# Edits to a nanobody designed against an Enterococcus MapZ family protein

The target is a cell division site-positioning protein of the MapZ family from Enterococcus: AQDAAQAVQAAQAAQAAQAAQAAQAQAAQQAANSSSVNKNSANQPIMATRQSDVADTANAAWNWAPGVQESVINTCIQRGYIVQGGYRLEKVRIENGQGYYNLYATSTKSSLMNGIGENALPFYIVTINCKTGWFGGNGSR

The starting binder is a nanobody (VHH): DVQLVESGGGLVQPGGSLRLSCAASESIFRGSTMAWYRQGPGEQRELVAVIQSGGSTKYADSVKGRFTISRDNAKNMVYLLMSNLRPEDTAVYYCNRLFSEPWGQGTQVTVSS

In silico complex, binder last:
Amino acid sequence: AQDAAQAVQAAQAAQAAQAAQAAQAQAAQQAANSSSVNKNSANQPIMATRQSDVADTANAAWNWAPGVQESVINTCIQRGYIVQGGYRLEKVRIENGQGYYNLYATSTKSSLMNGIGENALPFYIVTINCKTGWFGGNGSR
Amino acid sequence: DVQLVESGGGLVQPGGSLRLSCAASESIFRGSTMAWYRQGPGEQRELVAVIQSGGSTKYADSVKGRFTISRDNAKNMVYLLMSNLRPEDTAVYYCNRLFSEPWGQGTQVTVSS
């Protein structure tokens, strides 16, 4: 049972990592073609925004699976990345019918953001698959 | 395989220097953004410095200009060179991938005369 659950988790992480790598390659291409002055080179989102997807506001891919948003947000609060009321979610892109959101800290009151300072806000935390609840960031590939 | 081993901590006088080391498995290290965190007495863990796989860095305001994060990709090592240490830098220092679990044991830094 645990082996099967671990395999499913690993497969979901691998799929999300592949999607993040593809988006990162597109972001690197775009940065080379335009000014990238302090688009926070040390902490950029792992996934490039696709504006045509973001503009498609009625697409069902953006609808969170039941309980997923609360679960991911609560986990990030418990881990000290963000505080309630001190974060922002932004649409990023759709892959395989699944909407991805970026989570940013907008408050330094969380334990891990306390030392960074208000000048670093908004601070990119992780990208989230709104259907599966997978999340990861620059610590994930 | 999620192995992180911090070392290099110790007792140092104010104004002194220490170099912390973090050994990570290749599976953790390769391509990941790495970070140093610290947890002072009675405090929550806080982010100190970040280094991307390509070498770009960012620092907490409280350590900017005094601490330097670096990495050796061939050895899967991350370092934190701490200079001009102050009593408020006293903490257990942890390394990890940015915003990731689980945590190593950390390494204690104590700045006291």

The site comprises a target loop from Asn40 to Asn43, a helical stretch from Ser111 to Ile116, a strand carrying Phe123 and Ile125, the pair Arg79 and Tyr81, and the C-terminal segment from Asn138 to Arg141. The binder's CDR1 meets the C-terminal segment, CDR2 lies against the loop and Phe123, and the framework covers the helical stretch. CDR3 reaches Arg79, Tyr81, Leu112, the strand and Gly139.

All structures and outcomes here come from structure prediction, with no binding measured. Residues are numbered sequentially along each chain, without an antibody numbering scheme. Each round edits the baseline, meaning the best design so far, and is compared with it.

Round 1. R97S, in CDR3, is strongly disfavored by the calculation. The binder's Arg97 lies against target Gly139, and with serine the complex can no longer be modelled with confidence. Glycine leaves its backbone exposed, and a long side chain may cover that surface where serine cannot reach. The starting design remains the baseline.

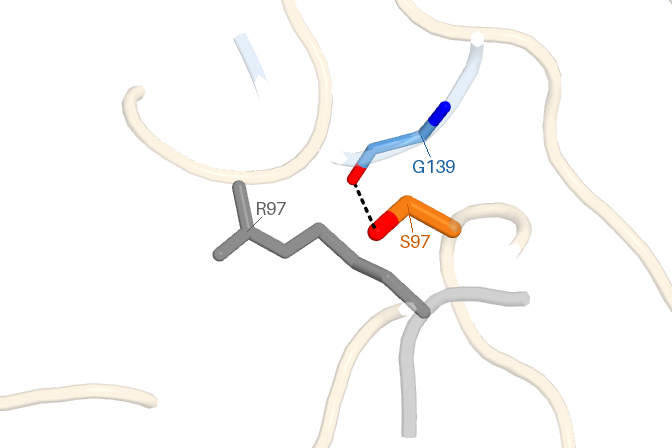
R97S beside target Gly139, with the old side chain in gray, the new one in orange and the target in blue. Each close-up shows one of several predicted models, with close polar atoms joined by dashes; some don't hold up in repeat predictions, and the text doesn't count them.

Round 2. With F99W, also in CDR3, predicted affinity decreases. The binder's Phe99 sits among target Tyr81, Leu112, Phe123 and Ile125, and its backbone hydrogen-bonds to Tyr81. The tryptophan variant has no reliable placement, possibly because its larger ring system fits this hydrophobic cluster poorly. Phe99 stays.

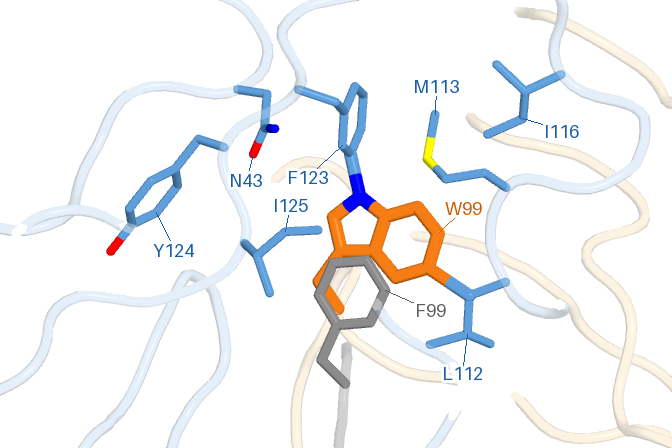
F99W with nearby target residues, including Leu112, Phe123 and Ile125.

Round 3. The CDR3 edit E101L is disfavored by the calculation. The binder's Glu101 rests against target Arg79, putting a negative charge near a positive one. Leucine removes that pairing, a plausible cause of the decline, although the variant's position is too uncertain to assign new contacts. The edit is dropped.

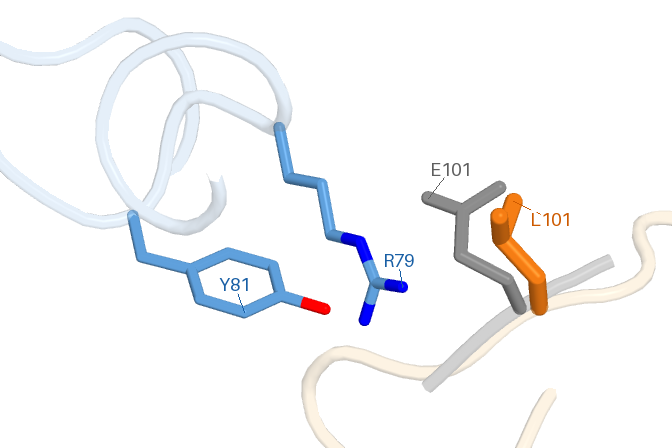
E101L laid onto the earlier design's pose, beside target Arg79 and Tyr81.

Round 4. Q52V and K58L are made together in CDR2, and predicted affinity increases greatly. The binder's Gln52 hydrogen-bonds to the backbone of target Ser41 and touches Ala42, whereas Val52 keeps only the Ala42 contact. Lys58 lies against target Ala120 and Phe123, and Leu58 against Asn40 and Phe123. In the binder's framework, Glu46 gains a hydrogen bond to target Asn114. Nonpolar side chains may suit the alanine methyl group and the phenyl ring because they cost less to remove from water, but neither edit is tested alone. Both enter the baseline.

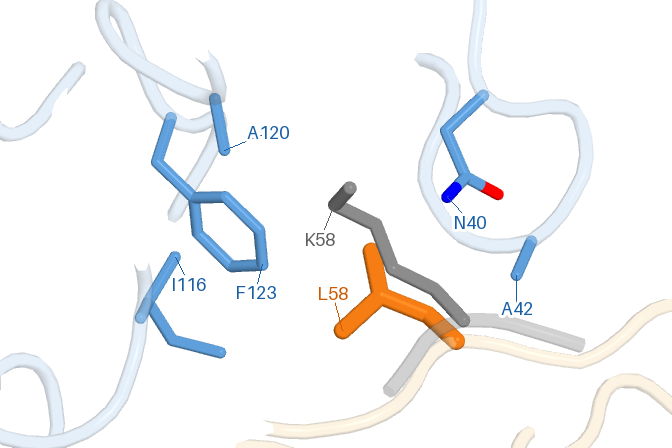
K58L with nearby target residues, including Asn40, Ala120 and Phe123.

Round 5. F99H causes a large decrease in predicted affinity. The hydrophobic contacts of the binder's Phe99 give way to a complex with no dependable arrangement. Histidine is aromatic but smaller and more polar, so this result and the tryptophan result suggest that an aromatic ring alone is insufficient. The baseline is unchanged.

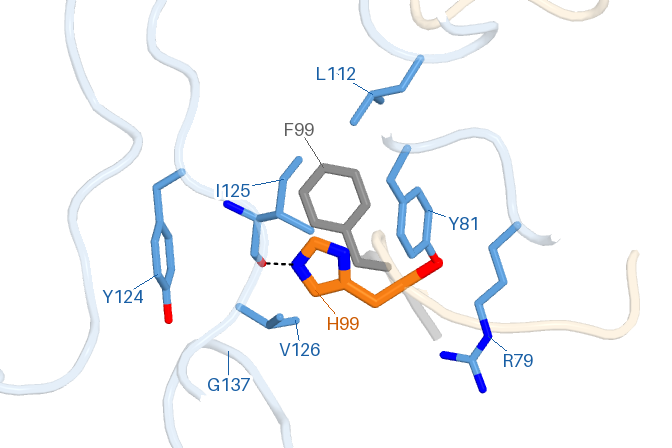
F99H with nearby target residues, including Tyr81, Leu112 and Ile125.

Round 6. R30S, in CDR1, is favored by the calculation. The backbone of the binder's Arg30 hydrogen-bonds to target Arg141 in the starting design, but in the current baseline Arg30 has no consistent partner. Ser30 only grazes Arg141, so direct contacts explain little. One possibility is that removing a positive charge eases repulsion from the target arginine. Ser30 is carried forward with Val52 and Leu58.

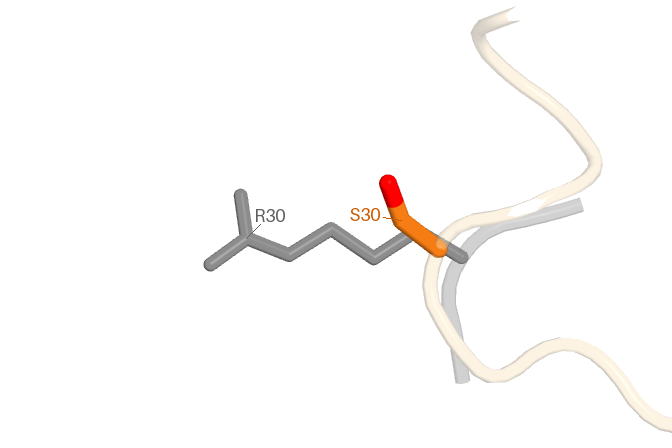
R30S, with no target residue near enough to be drawn.

Round 7. With L58R in CDR2, predicted affinity decreases sharply. The binder's Leu58 contacts target Asn40 and Phe123, while Arg58 loses both and lies against Ala120, a partner of the original lysine. A long, charged side chain appears less suited than leucine to the surface beside Phe123. Leu58 is retained.

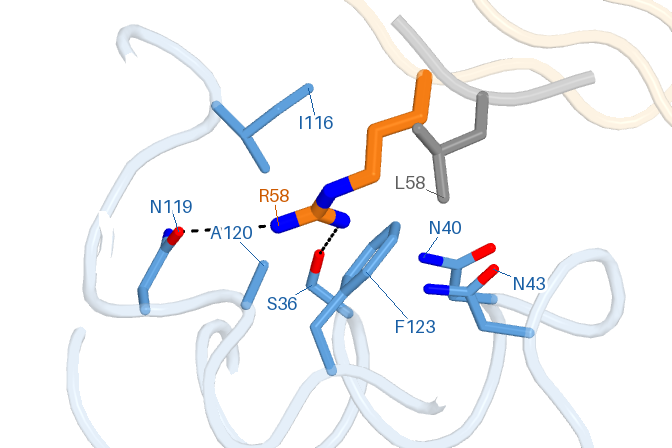
L58R with nearby target residues, including Asn40, Ala120 and Phe123.

Round 8. The calculation strongly disfavors L98Q, in CDR3. The binder's Leu98 makes only marginal contact with target Asn43, Asn138 and Gly139, yet the glutamine variant cannot be placed with confidence. Such light contacts do not account for the effect. Leucine may instead support the shape of the loop that presents Arg97 and Phe99, and it stays in the baseline.

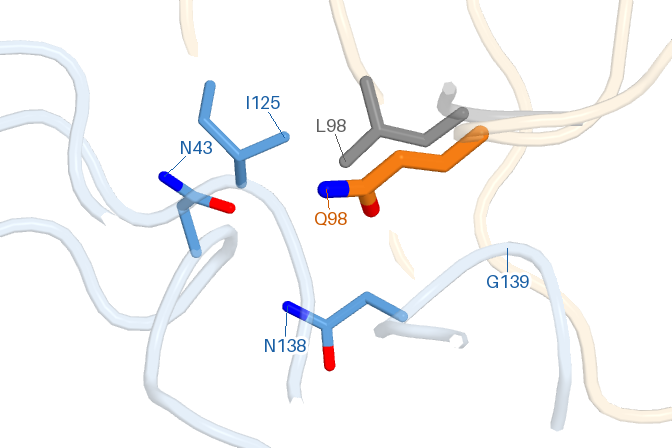
L98Q laid onto the earlier design's pose, with target Asn43, Ile125, Asn138 and Gly139.

Round 9. Predicted affinity decreases with the CDR3 edit S100N. The binder's Ser100 only brushes target Tyr81 and Gly139. Asn100 hydrogen-bonds through its backbone to Tyr81, and through its side chain to target Ser140 and the backbone of Gly139. Elsewhere, however, the binder's Leu47 loses its packing against target Phe123. That loss, together with the cost of stripping water from an amide, may outweigh the added bonds. Ser100 is kept.

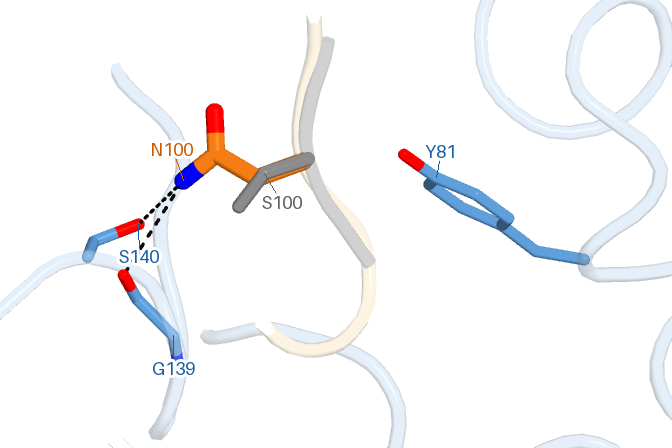
S100N with target Tyr81, Gly139 and Ser140.

Round 10. F99Y and S100T together are strongly disfavored by the calculation. The variant yields no trustworthy arrangement to compare with the packing of the binder's Phe99 and the light contacts of Ser100. Tyrosine may push a hydroxyl group into the hydrophobic cluster, or the branched threonine may disturb the loop, and the two effects cannot be separated. Neither edit is adopted.

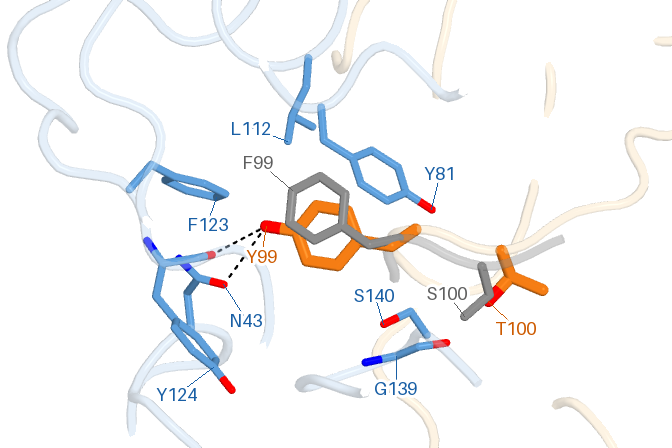
F99Y and S100T with nearby target residues, including Tyr81, Leu112, Phe123 and Gly139.

Round 11. T57V and L58V, adjacent in CDR2, produce a large decrease in predicted affinity. Binder position 57 scarcely meets target Ala42 before or after the change. Val58 contacts Ala42 in place of target Asn40 and Phe123, which suggests that valine, though hydrophobic, lacks the reach of leucine. T57V may also contribute, and both edits are discarded.

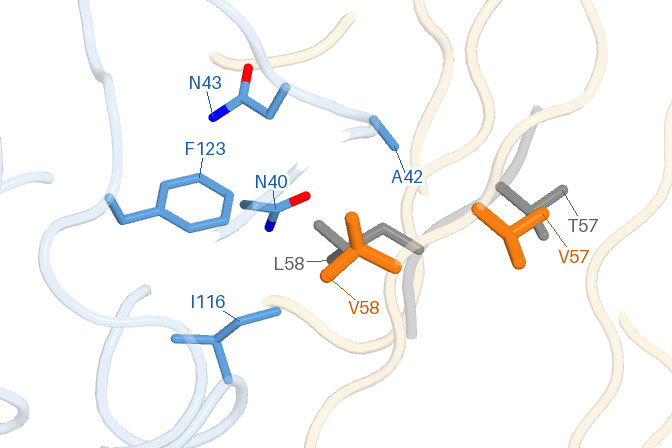
T57V and L58V with nearby target residues, including Asn40, Ala42 and Phe123.

Round 12. G31T in CDR1 and S56H in CDR2 leave predicted affinity essentially unchanged. The binder's Gly31 lightly touches target Arg141, and Thr31 hydrogen-bonds to that residue's backbone. His56 keeps the contact that Ser56 makes with target Ala42 and adds packing and a hydrogen bond to Ser41. These new bonds may merely replace bonds to water, or the edits may offset each other. The baseline keeps Gly31 and Ser56.

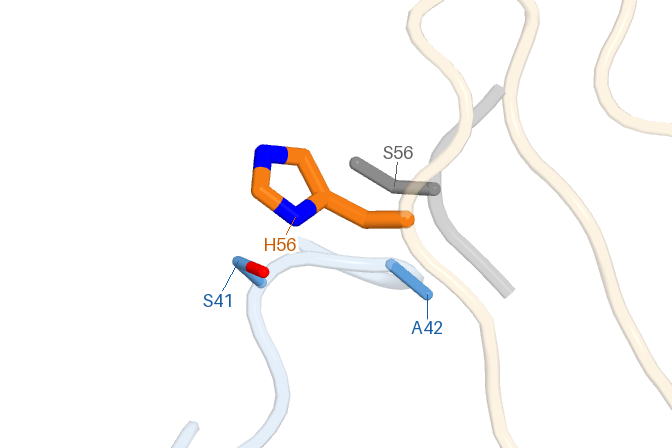
S56H with target Ser41 and Ala42.

Round 13. T57S, in CDR2, is disfavored by the calculation. Threonine and serine both make only glancing contact with target Ala42, so the contacts offer no explanation. Threonine's branched side chain generally favors an extended backbone and may help position the binder's neighboring Leu58. Thr57 stays.

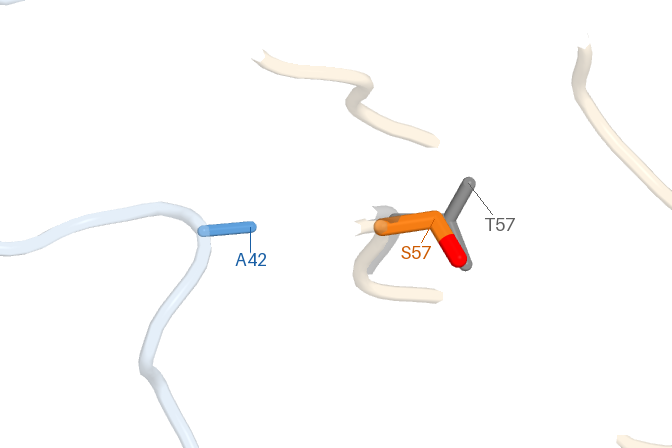
T57S beside target Ala42.

Round 14. With T33D in CDR1, predicted affinity decreases greatly. The binder's Thr33 rests against target Asn138 and hydrogen-bonds to its backbone through both main chain and side chain. Asp33 preserves the packing and the main-chain bond but loses the side-chain bond, while the binder's Arg97 gains a hydrogen bond to the backbone of target Gly139. A likely reason for the decline is that a charged carboxylate cannot donate a hydrogen bond as the threonine hydroxyl can, and is costly to bury. The edit is not kept.

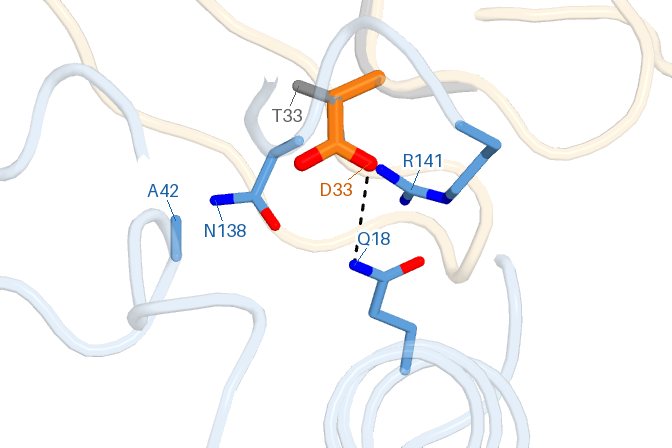
T33D, with the old binder laid onto the new pose, near target Gln18, Ala42, Asn138 and Arg141.

Round 15. The calculation strongly disfavors the combination of S30G in CDR1 and F99L in CDR3. In the baseline, the binder's Ser30 just reaches target Arg141 and Phe99 occupies the hydrophobic cluster, while the variant's placement is uncertain. Losing the flat phenyl ring would fit the other results at position 99, but added flexibility from glycine cannot be excluded. Neither edit is carried forward.

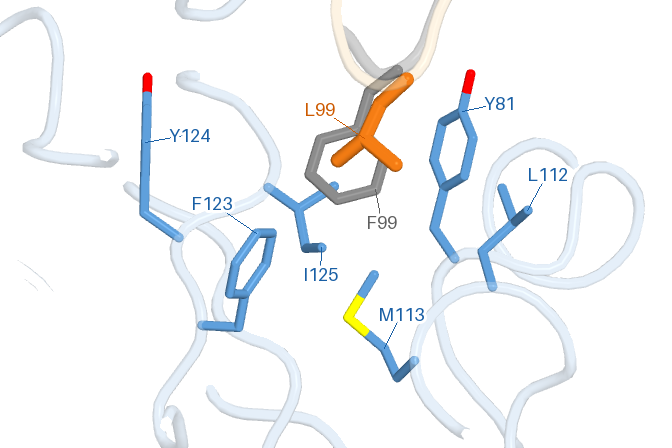
F99L with nearby target residues, including Tyr81, Leu112, Phe123 and Ile125.

The best design overall carries R30S, Q52V and K58L. Its predicted affinity is much higher than that of the starting design, and its interface is modelled with confidence.

Its sequence is: DVQLVESGGGLVQPGGSLRLSCAASESIFSGSTMAWYRQGPGEQRELVAVIVSGGSTLYADSVKGRFTISRDNAKNMVYLLMSNLRPEDTAVYYCNRLFSEPWGQGTQVTVSS

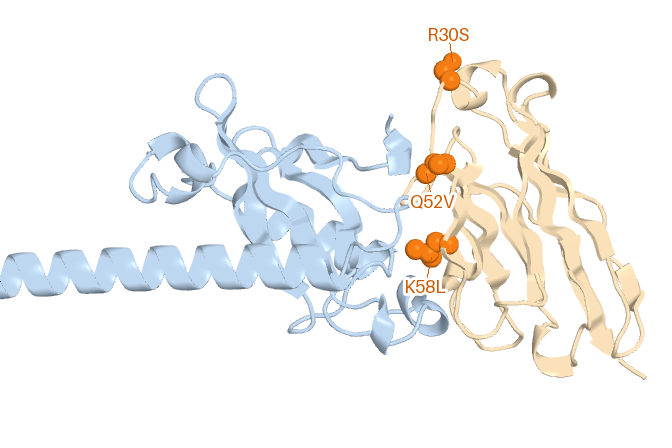
The whole final complex, with the target in pale blue, the binder in pale orange and the side chains changed by R30S, Q52V and K58L as orange spheres.

Against this target, the predictions favor closely fitted hydrophobic packing around Leu112, Phe123 and Ile125. Binder position 99 does best with phenylalanine, as tryptophan and histidine are disfavored alone, and tyrosine and leucine are disfavored alongside other edits. In CDR2, the preferred pair is Val52 and Leu58, with position 58 apparently needing a nonpolar side chain long enough to reach target Phe123. The framework also carries much of the modelled interface, with the binder's Tyr37, Gln44 to Leu47, Ala60 and Asp61 lining the helical stretch, although no edit tests these positions.

Around this core, the predictions favor a binder with a threonine hydroxyl at 33 for the backbone of target Asn138, a long arginine at 97 over target Gly139, and an acidic glutamate at 101 beside target Arg79. Small, neutral serine is preferred to arginine at 30, and the binder's Thr57 and Leu98 are best retained despite their light contacts. The calculation argues against aspartate at 33, arginine at 58, and extra hydrogen bonds that come at the expense of hydrophobic packing.